User: A tryptophan in a loop, between a histidine and a glycine, is the most distinctive residue at this site on a copper-binding protein MbnP-like domain-containing protein from Flavobacteriales. The binder is a nanobody, numbered sequentially along its chain.

The target sequence: MKIPFTPLKHLGICALVLLLATAGCTRQKDAEIRIAYDVVWNGSPYEVGESAPDVQGRPVQLERLECYVSDFAIHDVDEGWLPIDTVARIDFSKDDAHAVLTIPGEGDRTIDGLRMGLGVPEDRNVDVDPASYTDPDHPLGYTGSAGLHWGWAAGYIFSVYEGRLLTEPNTLFTYHAGDDLTFRTTELMWEEPWLLECGSKDHNITLVLDAYECLHGVNDTIDPEIDPETHTGNNLPLAIRWVDLYQNAWSIQP

The starting nanobody: QVQLQESGGGLVQAGGSLRLSCVASGRIDDSYSMVWFRQAPGKERKFVAAIYYSLIKYAESVKGRFTISRDNAKNTVHLQMNSLKPEDTAVYYCHSKLELSIDQYWGKGTQVTVSS

A model of the two together, with the target as the first chain:
Amino acid sequence: MKIPFTPLKHLGICALVLLLATAGCTRQKDAEIRIAYDVVWNGSPYEVGESAPDVQGRPVQLERLECYVSDFAIHDVDEGWLPIDTVARIDFSKDDAHAVLTIPGEGDRTIDGLRMGLGVPEDRNVDVDPASYTDPDHPLGYTGSAGLHWGWAAGYIFSVYEGRLLTEPNTLFTYHAGDDLTFRTTELMWEEPWLLECGSKDHNITLVLDAYECLHGVNDTIDPEIDPETHTGNNLPLAIRWVDLYQNAWSIQP
Amino acid sequence: QVQLQESGGGLVQAGGSLRLSCVASGRIDDSYSMVWFRQAPGKERKFVAAIYYSLIKYAESVKGRFTISRDNAKNTVHLQMNSLKPEDTAVYYCHSKLELSIDQYWGKGTQVTVSS
């Protein structure tokens, strides 16, 4: 009588330990996070083209709302910011815009934040021919940029916010921001960290732009009747005011 | 539709100067990005300088030596080229694009030759 019961227990334990080891250590696949985009007006659902009231109750009708986002990073609670080299162009009049962030398969991560650049990073903005991208549908490519390029060396237009106040007569407004001086970064943190498992492709994050807050902030309000127009180069102070508001107009649905 | 015509090219010795002009057939204003490109024989066309409202950009290879300017009253853009080098030898093209438009306009080019 010797080892009939003990060997089975040891074999079962070894098999269990091996299964746990292989589940946790030997299959590390890249994860993906899908980034969707949404626009609201003063916290309420909004579609580009709708009429919505400004701070004075005047009806504002946005006609174009487009931008570049770039220099993504996720915040790992243990390791800090993990940069992810992705550029996306957003047209808020379209329903299906998204980006996919690919996270290296270096184990499970607990994440509680997303950071992004607002605009095109300097190293890709000047002296770039959109036709030089082999994929013309790349966000910085000939087709994918959708005309958001002032010219090869003048660079990309980082954001387009334009429309009208429905007054009599209508007041047109145009806020085009570009140049490296209008580049901003925003960090969006959330209170309840969640697990990004190795190889997961089921996670979605929604970035929300409040287009009302692009005109109405804590320290500044842009009145289109007073300040109707910037193309950056003709009115850099207004472009800076707009991007400072815009920088703070983002939120996240993690 | 805008038609662009360059002038002011020619042969110059190294260290010399040239002033290029680009005249547009229609009215252009600050909403048009105006760009100078150059193309050496057998090479790709390369950016030189651009102006859009008060935003001015230069390729690193010409910074400090070349100056772009515009005169909207005359529908003209200039490129002042100083301290010219043999590697500046190229056909120089004027380019125009209205903001947010996909339409682009090119001149036929003007030859600049810098002899050593």
């Amino acid at each position: 009588m010797k080892i009939p019961f003990t060997p089975l227990k040891h074999l079962g334990i070894c098999a269990l330990v091996l299964l746990l080891a292989t589940a946790g250590c030997t299959r590390q696949k890249d994860a993906e996070i899908r980034i969707a985009y949404d626009v609201v007006w003063n916290g309420s659902p909004y579609e580009v083209g709708e009429s919505a009231p400004d701070v004075q109750g005047r009806p504002v009708q946005l006609e174009r709302l487009e931008c570049y986002v770039s220099d993504f990073a996720i915040h790992d609670v243990d390791e800090g910011w993990l940069p992810i080299d992705t550029v996306a162009r957003i047209d808020f009049s379209k329903d299906d815009a998204h980006a996919v962030l690919t996270i290296p398969g270096e184990g499970d991560r607990t994440i509680d934040g997303l950071r992004m650049g607002l605009g095109v990073p300097e190293d890709r903005n000047v002296d770039v021919d959109p036709a030089s991208y082999t994929d013309p549908d790349h966000p910085l490519g000939y087709t994918g940029s959708a005309g958001l390029h002032w010219g090869w060396a003048a660079g990309y237009i980082f954001s387009v916010y334009e429309g009208r106040l429905l007054t009599e007569p209508n007041t047109l407004f145009t806020y085009h921001a570009g140049d490296d001086l209008t580049f901003r970064t925003t960090e969006l943190m959330w209170e309840e960290p969640w697990l990004l498992e190795c190889g997961s492709k089921d996670h979605n994050i929604t970035l929300v732009l409040d287009a009302y807050e692009c005109l109405h902030g804590v320290n500044d309000t842009i009145d289109p009747e007073i300040d109707p127009e910037t193309h950056t180069g003709n009115n850099l102070p207004l472009a800076i005011r707009w991007v400072d508001l815009y920088q703070n107009a983002w939120s996240i649905q993690p | 539709q805008v038609q662009l015509q360059e002038s002011g090219g020619g042969l110059v010795q190294a260290g010399g100067s040239l002033r290029l002009s680009c005249v547009a057939s229609g009215r252009i204003d600050d909403s048009y990005s105006m760009v100078w490109f150059r193309q050496a024989p057998g090479k790709e066309r390369k950016f030189v300088a651009a102006i859009y409202y008060s935003l001015i950009k230069y390729a690193e290879s010409v910074k400090g030596r070349f100056t772009i300017s515009r005169d909207n009253a005359k529908n003209t853009v200039h490129l002042q080229m100083n301290s010219l080098k043999p590697e500046d030898t190229a056909v120089y093209y004027c380019h125009s694009k209205l903001e947010l438009s996909i339409d682009q306009y090119w001149g036929k080019g003007t030859q600049v030759t810098v002899s050593s």

How should I read the comparisons?

Advisor: The structures, and every verdict on whether binding rises, falls or holds, come from computation rather than measurement. Each design is compared with the parent sequence, meaning the best so far. The starting nanobody has no reliably predicted placement on the target.

User: What does Asp103Glu in the binder's CDR3 do?

Advisor: Asp103 has no assignable contacts, and predicted binding is essentially unchanged. The longer acid leaves the placement uncertain, so the parent sequence stays.

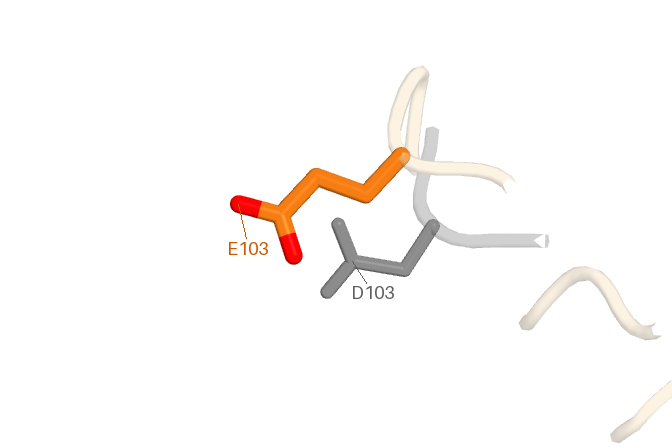
Asp103Glu, with the old side chain gray and the new one orange; target residues, blue in these close-ups, are too distant to appear here. Each close-up shows one of several predicted models, with close polar atoms joined by dashes; the text counts only contacts that most of the models share.

User: And Ile102Leu next door?

Advisor: Ile102 also lacks defined partners. The design scores about level with the parent sequence and is set aside. Reshaping this hydrophobic side chain does not settle the nanobody on the target.

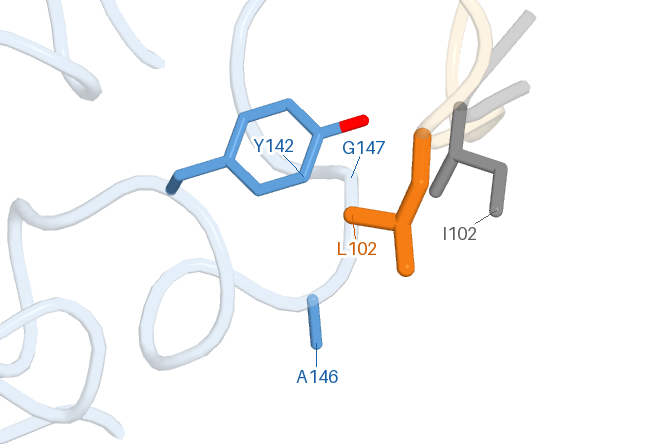
Ile102Leu with target Tyr142, Ala146 and Gly147.

User: What about Tyr52Phe with Tyr53Trp in CDR2?

Advisor: Neither tyrosine has contacts that can be trusted. This design scores above the parent sequence and replaces it. A definite binding mode emerges, with Phe52 against target Trp150 and His231, and Trp53 against target His231, Gly233 and Asn234. Losing a hydroxyl may ease burial, and a broad indole may cover the loop better, but the two contributions cannot be separated.

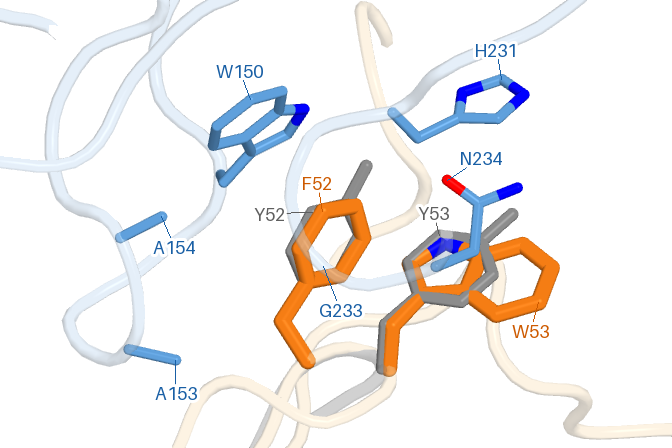
Tyr52Phe and Tyr53Trp with target Trp150, His231, Gly233 and Asn234.

User: How does Ile51Thr with Trp53Glu compare?

Advisor: Ile51 makes no consistent target contact, while Trp53 lies on target His231, Gly233 and Asn234. Predicted binding is reduced, and the placement becomes uncertain again. Trading a broad ring for an acid probably sacrifices packing, though Thr51 could also disturb the nanobody's own structure. Neither change is kept.

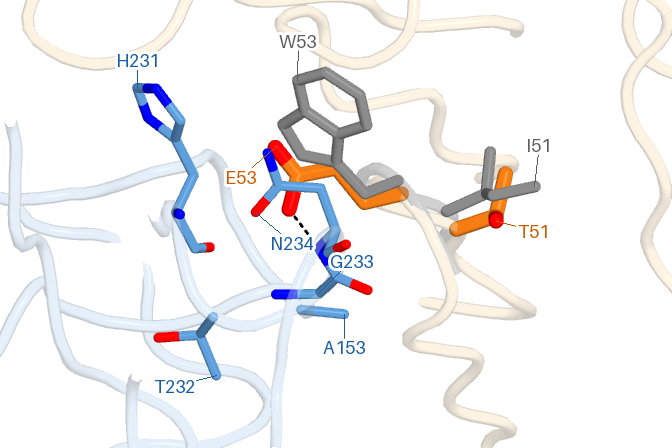
Ile51Thr and Trp53Glu near target His231, Gly233 and Asn234.

User: Suppose Leu55Lys, Lys57His and Leu100His come together?

Advisor: Leu55 rests on target Gly233, Lys57 forms a salt bridge with target Asp179, and Leu100 sits against target Arg64, Leu148, Ile157 and His176. The design is far inferior by the score and is dropped. It has no dependable binding mode. Altering two hydrophobic contacts and an ion pair at once leaves the blame unassigned.

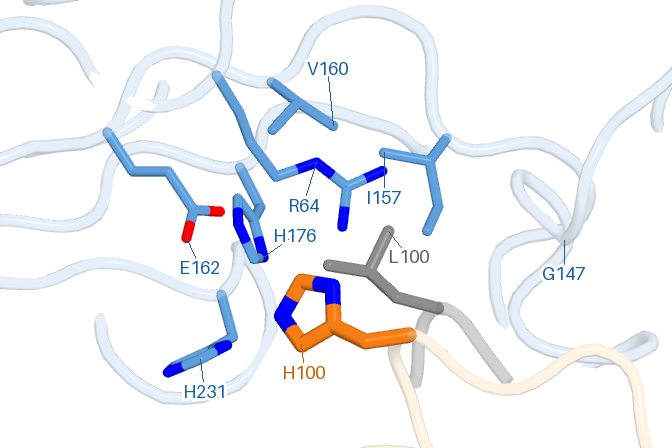
Leu100His overlaid on the parent pose, with target Arg64, Ile157, Val160 and His176.

User: What happens with Ile102His?

Advisor: Ile102 only grazes target Tyr142, Ala146 and Gly147. The design scores below the parent sequence, which stands. Its placement is unclear, and such light contacts hardly explain the loss, though a polar ring may suit this edge less than an aliphatic side chain.

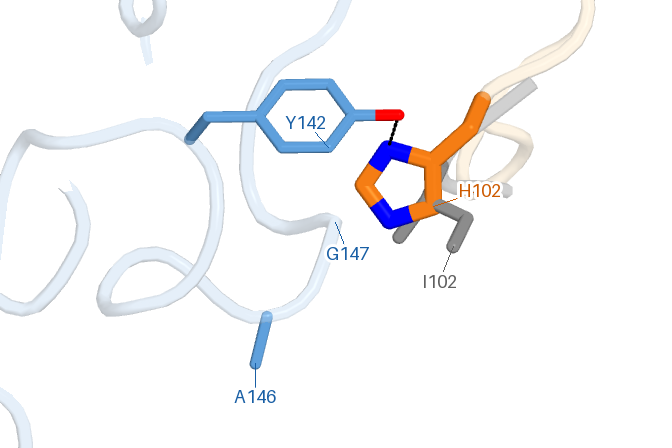
Ile102His with target Tyr142, Ala146 and Gly147.

User: And Glu99Ser in CDR3?

Advisor: Glu99 nestles against target Trp150, His176 and His231 and hydrogen-bonds to each. Predicted binding is sharply reduced, so glutamate stays. The model no longer settles on an arrangement. Serine is probably too short to span these rings, and it lacks a carboxylate to accept hydrogen bonds from their NH groups.

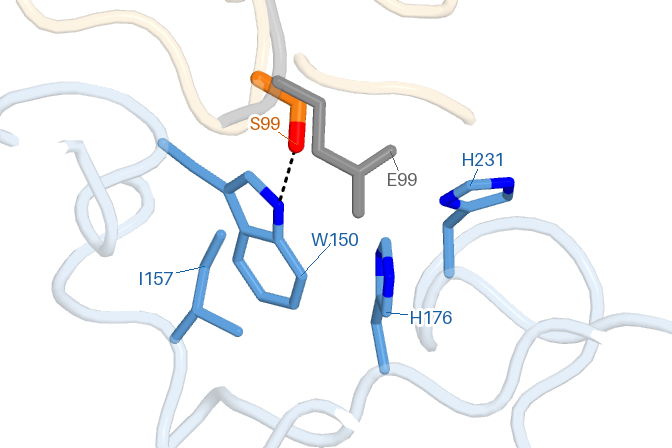
Glu99Ser with target Trp150, His176 and His231.

User: What of Ser33Lys in CDR1, with Ser54Ala and Lys57Arg?

Advisor: Ser33 hydrogen-bonds to the target backbone at Trp150, Ser54 does so at Gly233, and Lys57 pairs with target Asp179. The design scores far below the parent sequence and is discarded. No new contacts can be assigned. Lysine may crowd the Trp150 loop, and alanine has no hydroxyl to offer, but none of these changes is isolated.

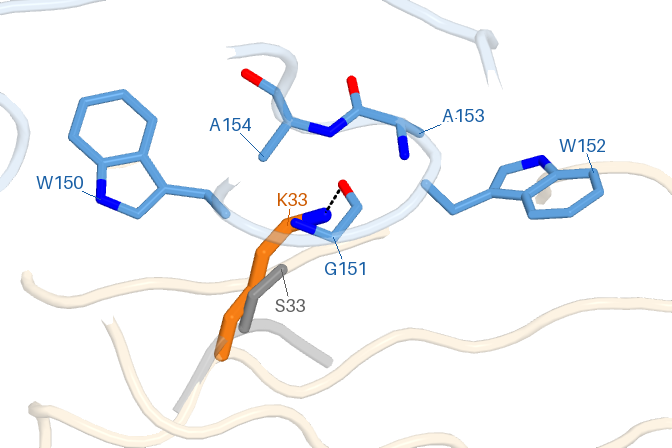
Ser33Lys beside the target loop from Trp150 to Ala154.

User: How about Ser33Asn, Glu99His and Ser101Tyr?

Advisor: Ser33 bonds to the target's Trp150 backbone, Glu99 links Trp150 and the two histidines, and Ser101 brushes target Gly147. By the score this is much inferior, and it is not carried forward. The docking is unresolved. Losing the carboxylate is a plausible cause, given Glu99Ser, although the other changes may contribute.

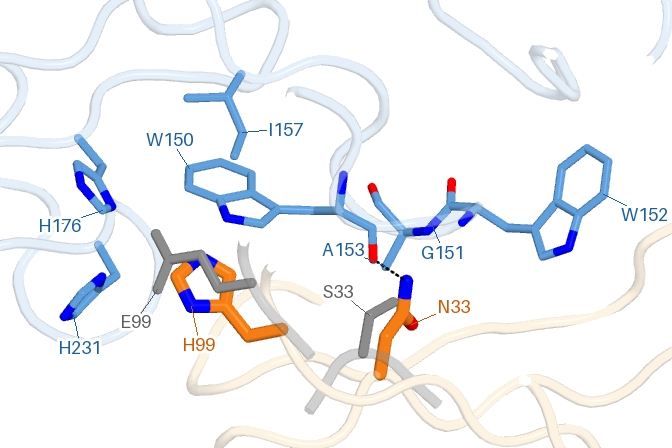
Ser33Asn and Glu99His with target Trp150, His176 and His231.

User: What does Glu99Lys do alone?

Advisor: It replaces the acid bonded to target Trp150, His176 and His231. Predicted binding is greatly reduced, with no convincing placement, so the parent sequence remains. Lysine has length, but it is positive and donates hydrogen bonds. Taken with serine, this suggests the site needs an acceptor with sufficient reach.

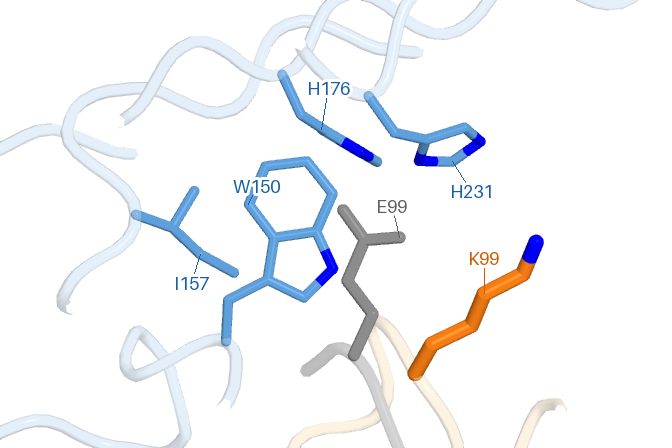
Glu99Lys with target Trp150, His176 and His231.

User: And Glu99Lys combined with Leu55Lys and Ser101Trp?

Advisor: Besides Glu99's network, this alters Leu55's contact with target Gly233 and Ser101's faint one with target Gly147. The design scores far below the parent sequence and is dropped. It too lacks a trustworthy position. Glu99Lys alone causes a large loss, so little can be learned about its companions.

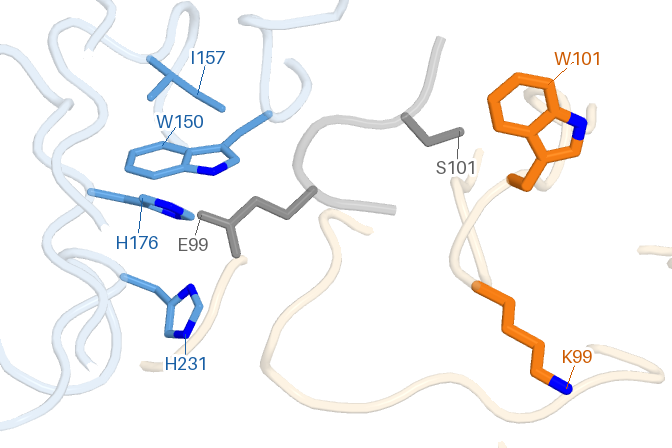
Glu99Lys and Ser101Trp overlaid on the parent pose, with target Trp150, His176 and His231.

User: What about Leu55Tyr?

Advisor: Leu55 leans on target Gly233. Predicted binding is improved, and this becomes the parent sequence. Tyr55 keeps that contact, extends to target Ala153, Ala154 and Asp179, and hydrogen-bonds to Asp179. Meanwhile, the binder's Lys57 shifts its salt bridge from target Asp179 to Asp127. The ring probably covers the small residues more fully while its hydroxyl satisfies the acid.

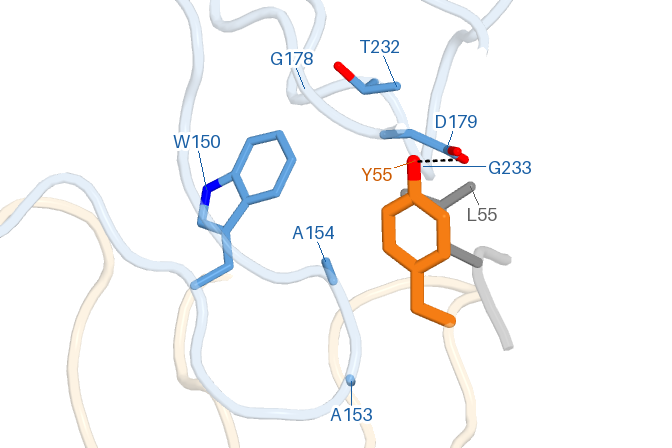
Leu55Tyr with target Ala153, Ala154, Asp179 and Gly233.

User: How does Leu100Ser fare?

Advisor: Leu100 now contacts target Arg64, Leu148, Ile157, Val160 and His176. Predicted binding is about the same, and leucine is retained. Ser100 gives up that packing and hydrogen-bonds to Arg64. The new bond may offset the loss, or the packing may matter less than its extent suggests.

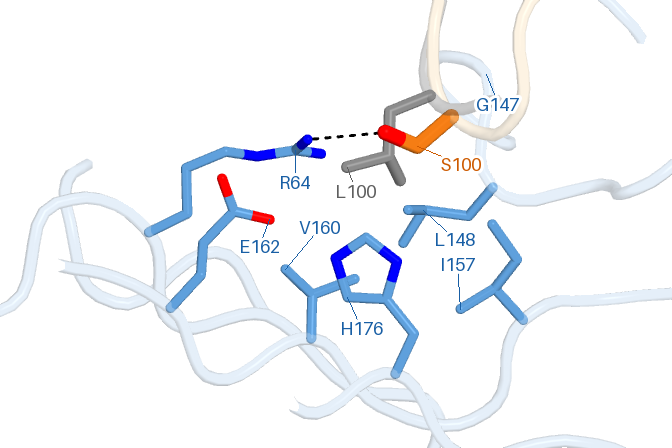
Leu100Ser with target Arg64, Leu148, Ile157, Val160 and His176.

User: And Gln104Gly?

Advisor: Gln104 just skims target Tyr142. The design is superior by the score and takes over as the parent sequence. Gly104 has no lasting target contact, but the binder's Ile102 now packs against Tyr142 and Asp103 hydrogen-bonds to it, while Leu100 loses touch with target Leu148 and Ile157. Glycine's backbone freedom may let CDR3 settle differently, making the benefit indirect.

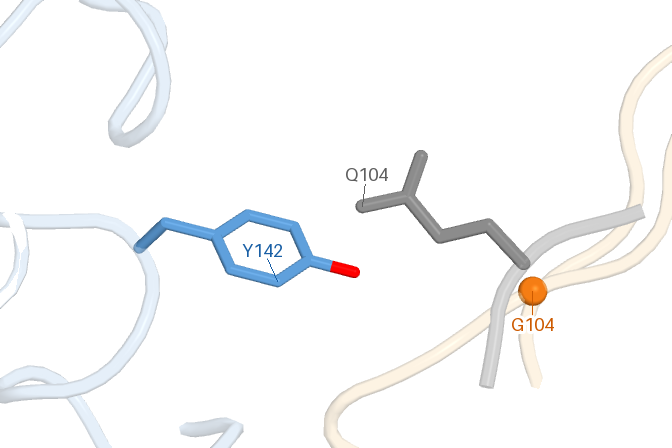
Gln104Gly with target Tyr142.

User: What about Ser33Thr, Ser101Asp and Asp103Glu?

Advisor: Ser33 bonds to the target's Trp150 backbone, Ser101 lightly meets target Gly147, and Asp103 bonds to target Tyr142. The design scores above the parent sequence, and all the changes are kept. Thr33 preserves the backbone bond and adds packing against Trp150. Asp101 remains marginal at Gly147, and Glu103 loses the hydrogen bond, only brushing Tyr142. Threonine's extra methyl is the visible gain, but the credit belongs to the set.

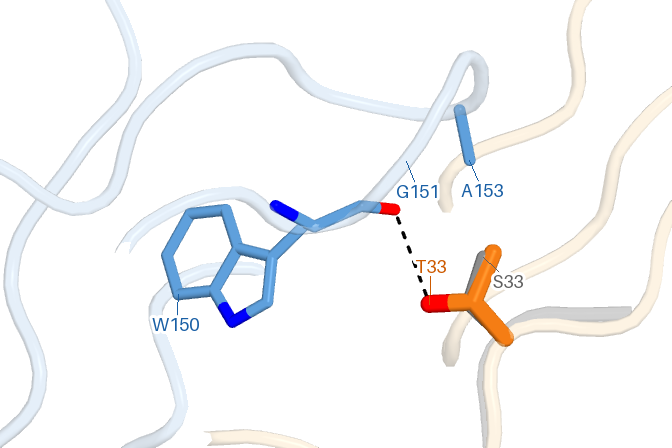
Ser33Thr with target Trp150, Gly151 and Ala153.

User: Which design is best overall?

Advisor: That last one, which scores far above the start and has a confidently predicted interface. It carries Ser33Thr, Tyr52Phe, Tyr53Trp, Leu55Tyr, Ser101Asp, Asp103Glu and Gln104Gly.

Its sequence: QVQLQESGGGLVQAGGSLRLSCVASGRIDDSYTMVWFRQAPGKERKFVAAIFWSYIKYAESVKGRFTISRDNAKNTVHLQMNSLKPEDTAVYYCHSKLELDIEGYWGKGTQVTVSS

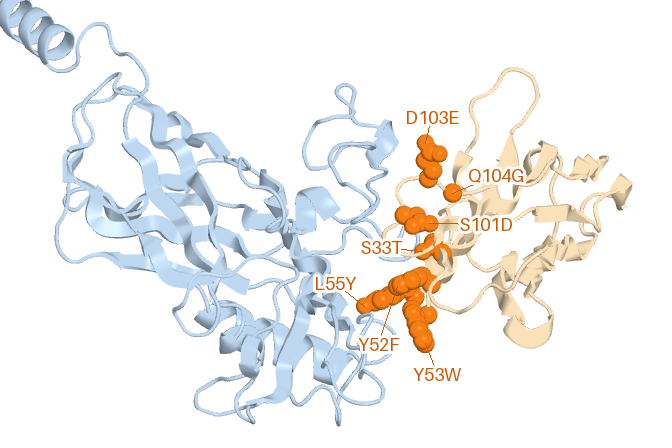
The final complex, with the target pale blue, the binder pale orange and side chains that differ from the start as orange spheres.

User: So what does this target want from a binder?

Advisor: The predictions most clearly favor glutamate at binder position 99, hydrogen-bonded among target Trp150, His176 and His231. They also favor an aromatic CDR2: Phe52 and Trp53 around target His231, and Tyr55 covering Ala153 and Ala154 while bonding to Asp179. Small hydroxyl side chains at binder positions 33 and 54 fit against the target backbone, and Lys57 finds a nearby acid.

In the final model, the binder's Phe37, Phe47 and Ala50 also pack on target Trp152, and Lys97 bonds to the backbone of target His149, though no design tests these. In CDR3, position 100 accepts leucine or serine, isoleucine suits 102, and glycine is favored at 104.

Above all, the predictions argue against replacing Glu99, and also against histidine at 102. Glutamate at 53 and lysine at 33 or 55 look unfavorable too, but that evidence comes only from combined changes.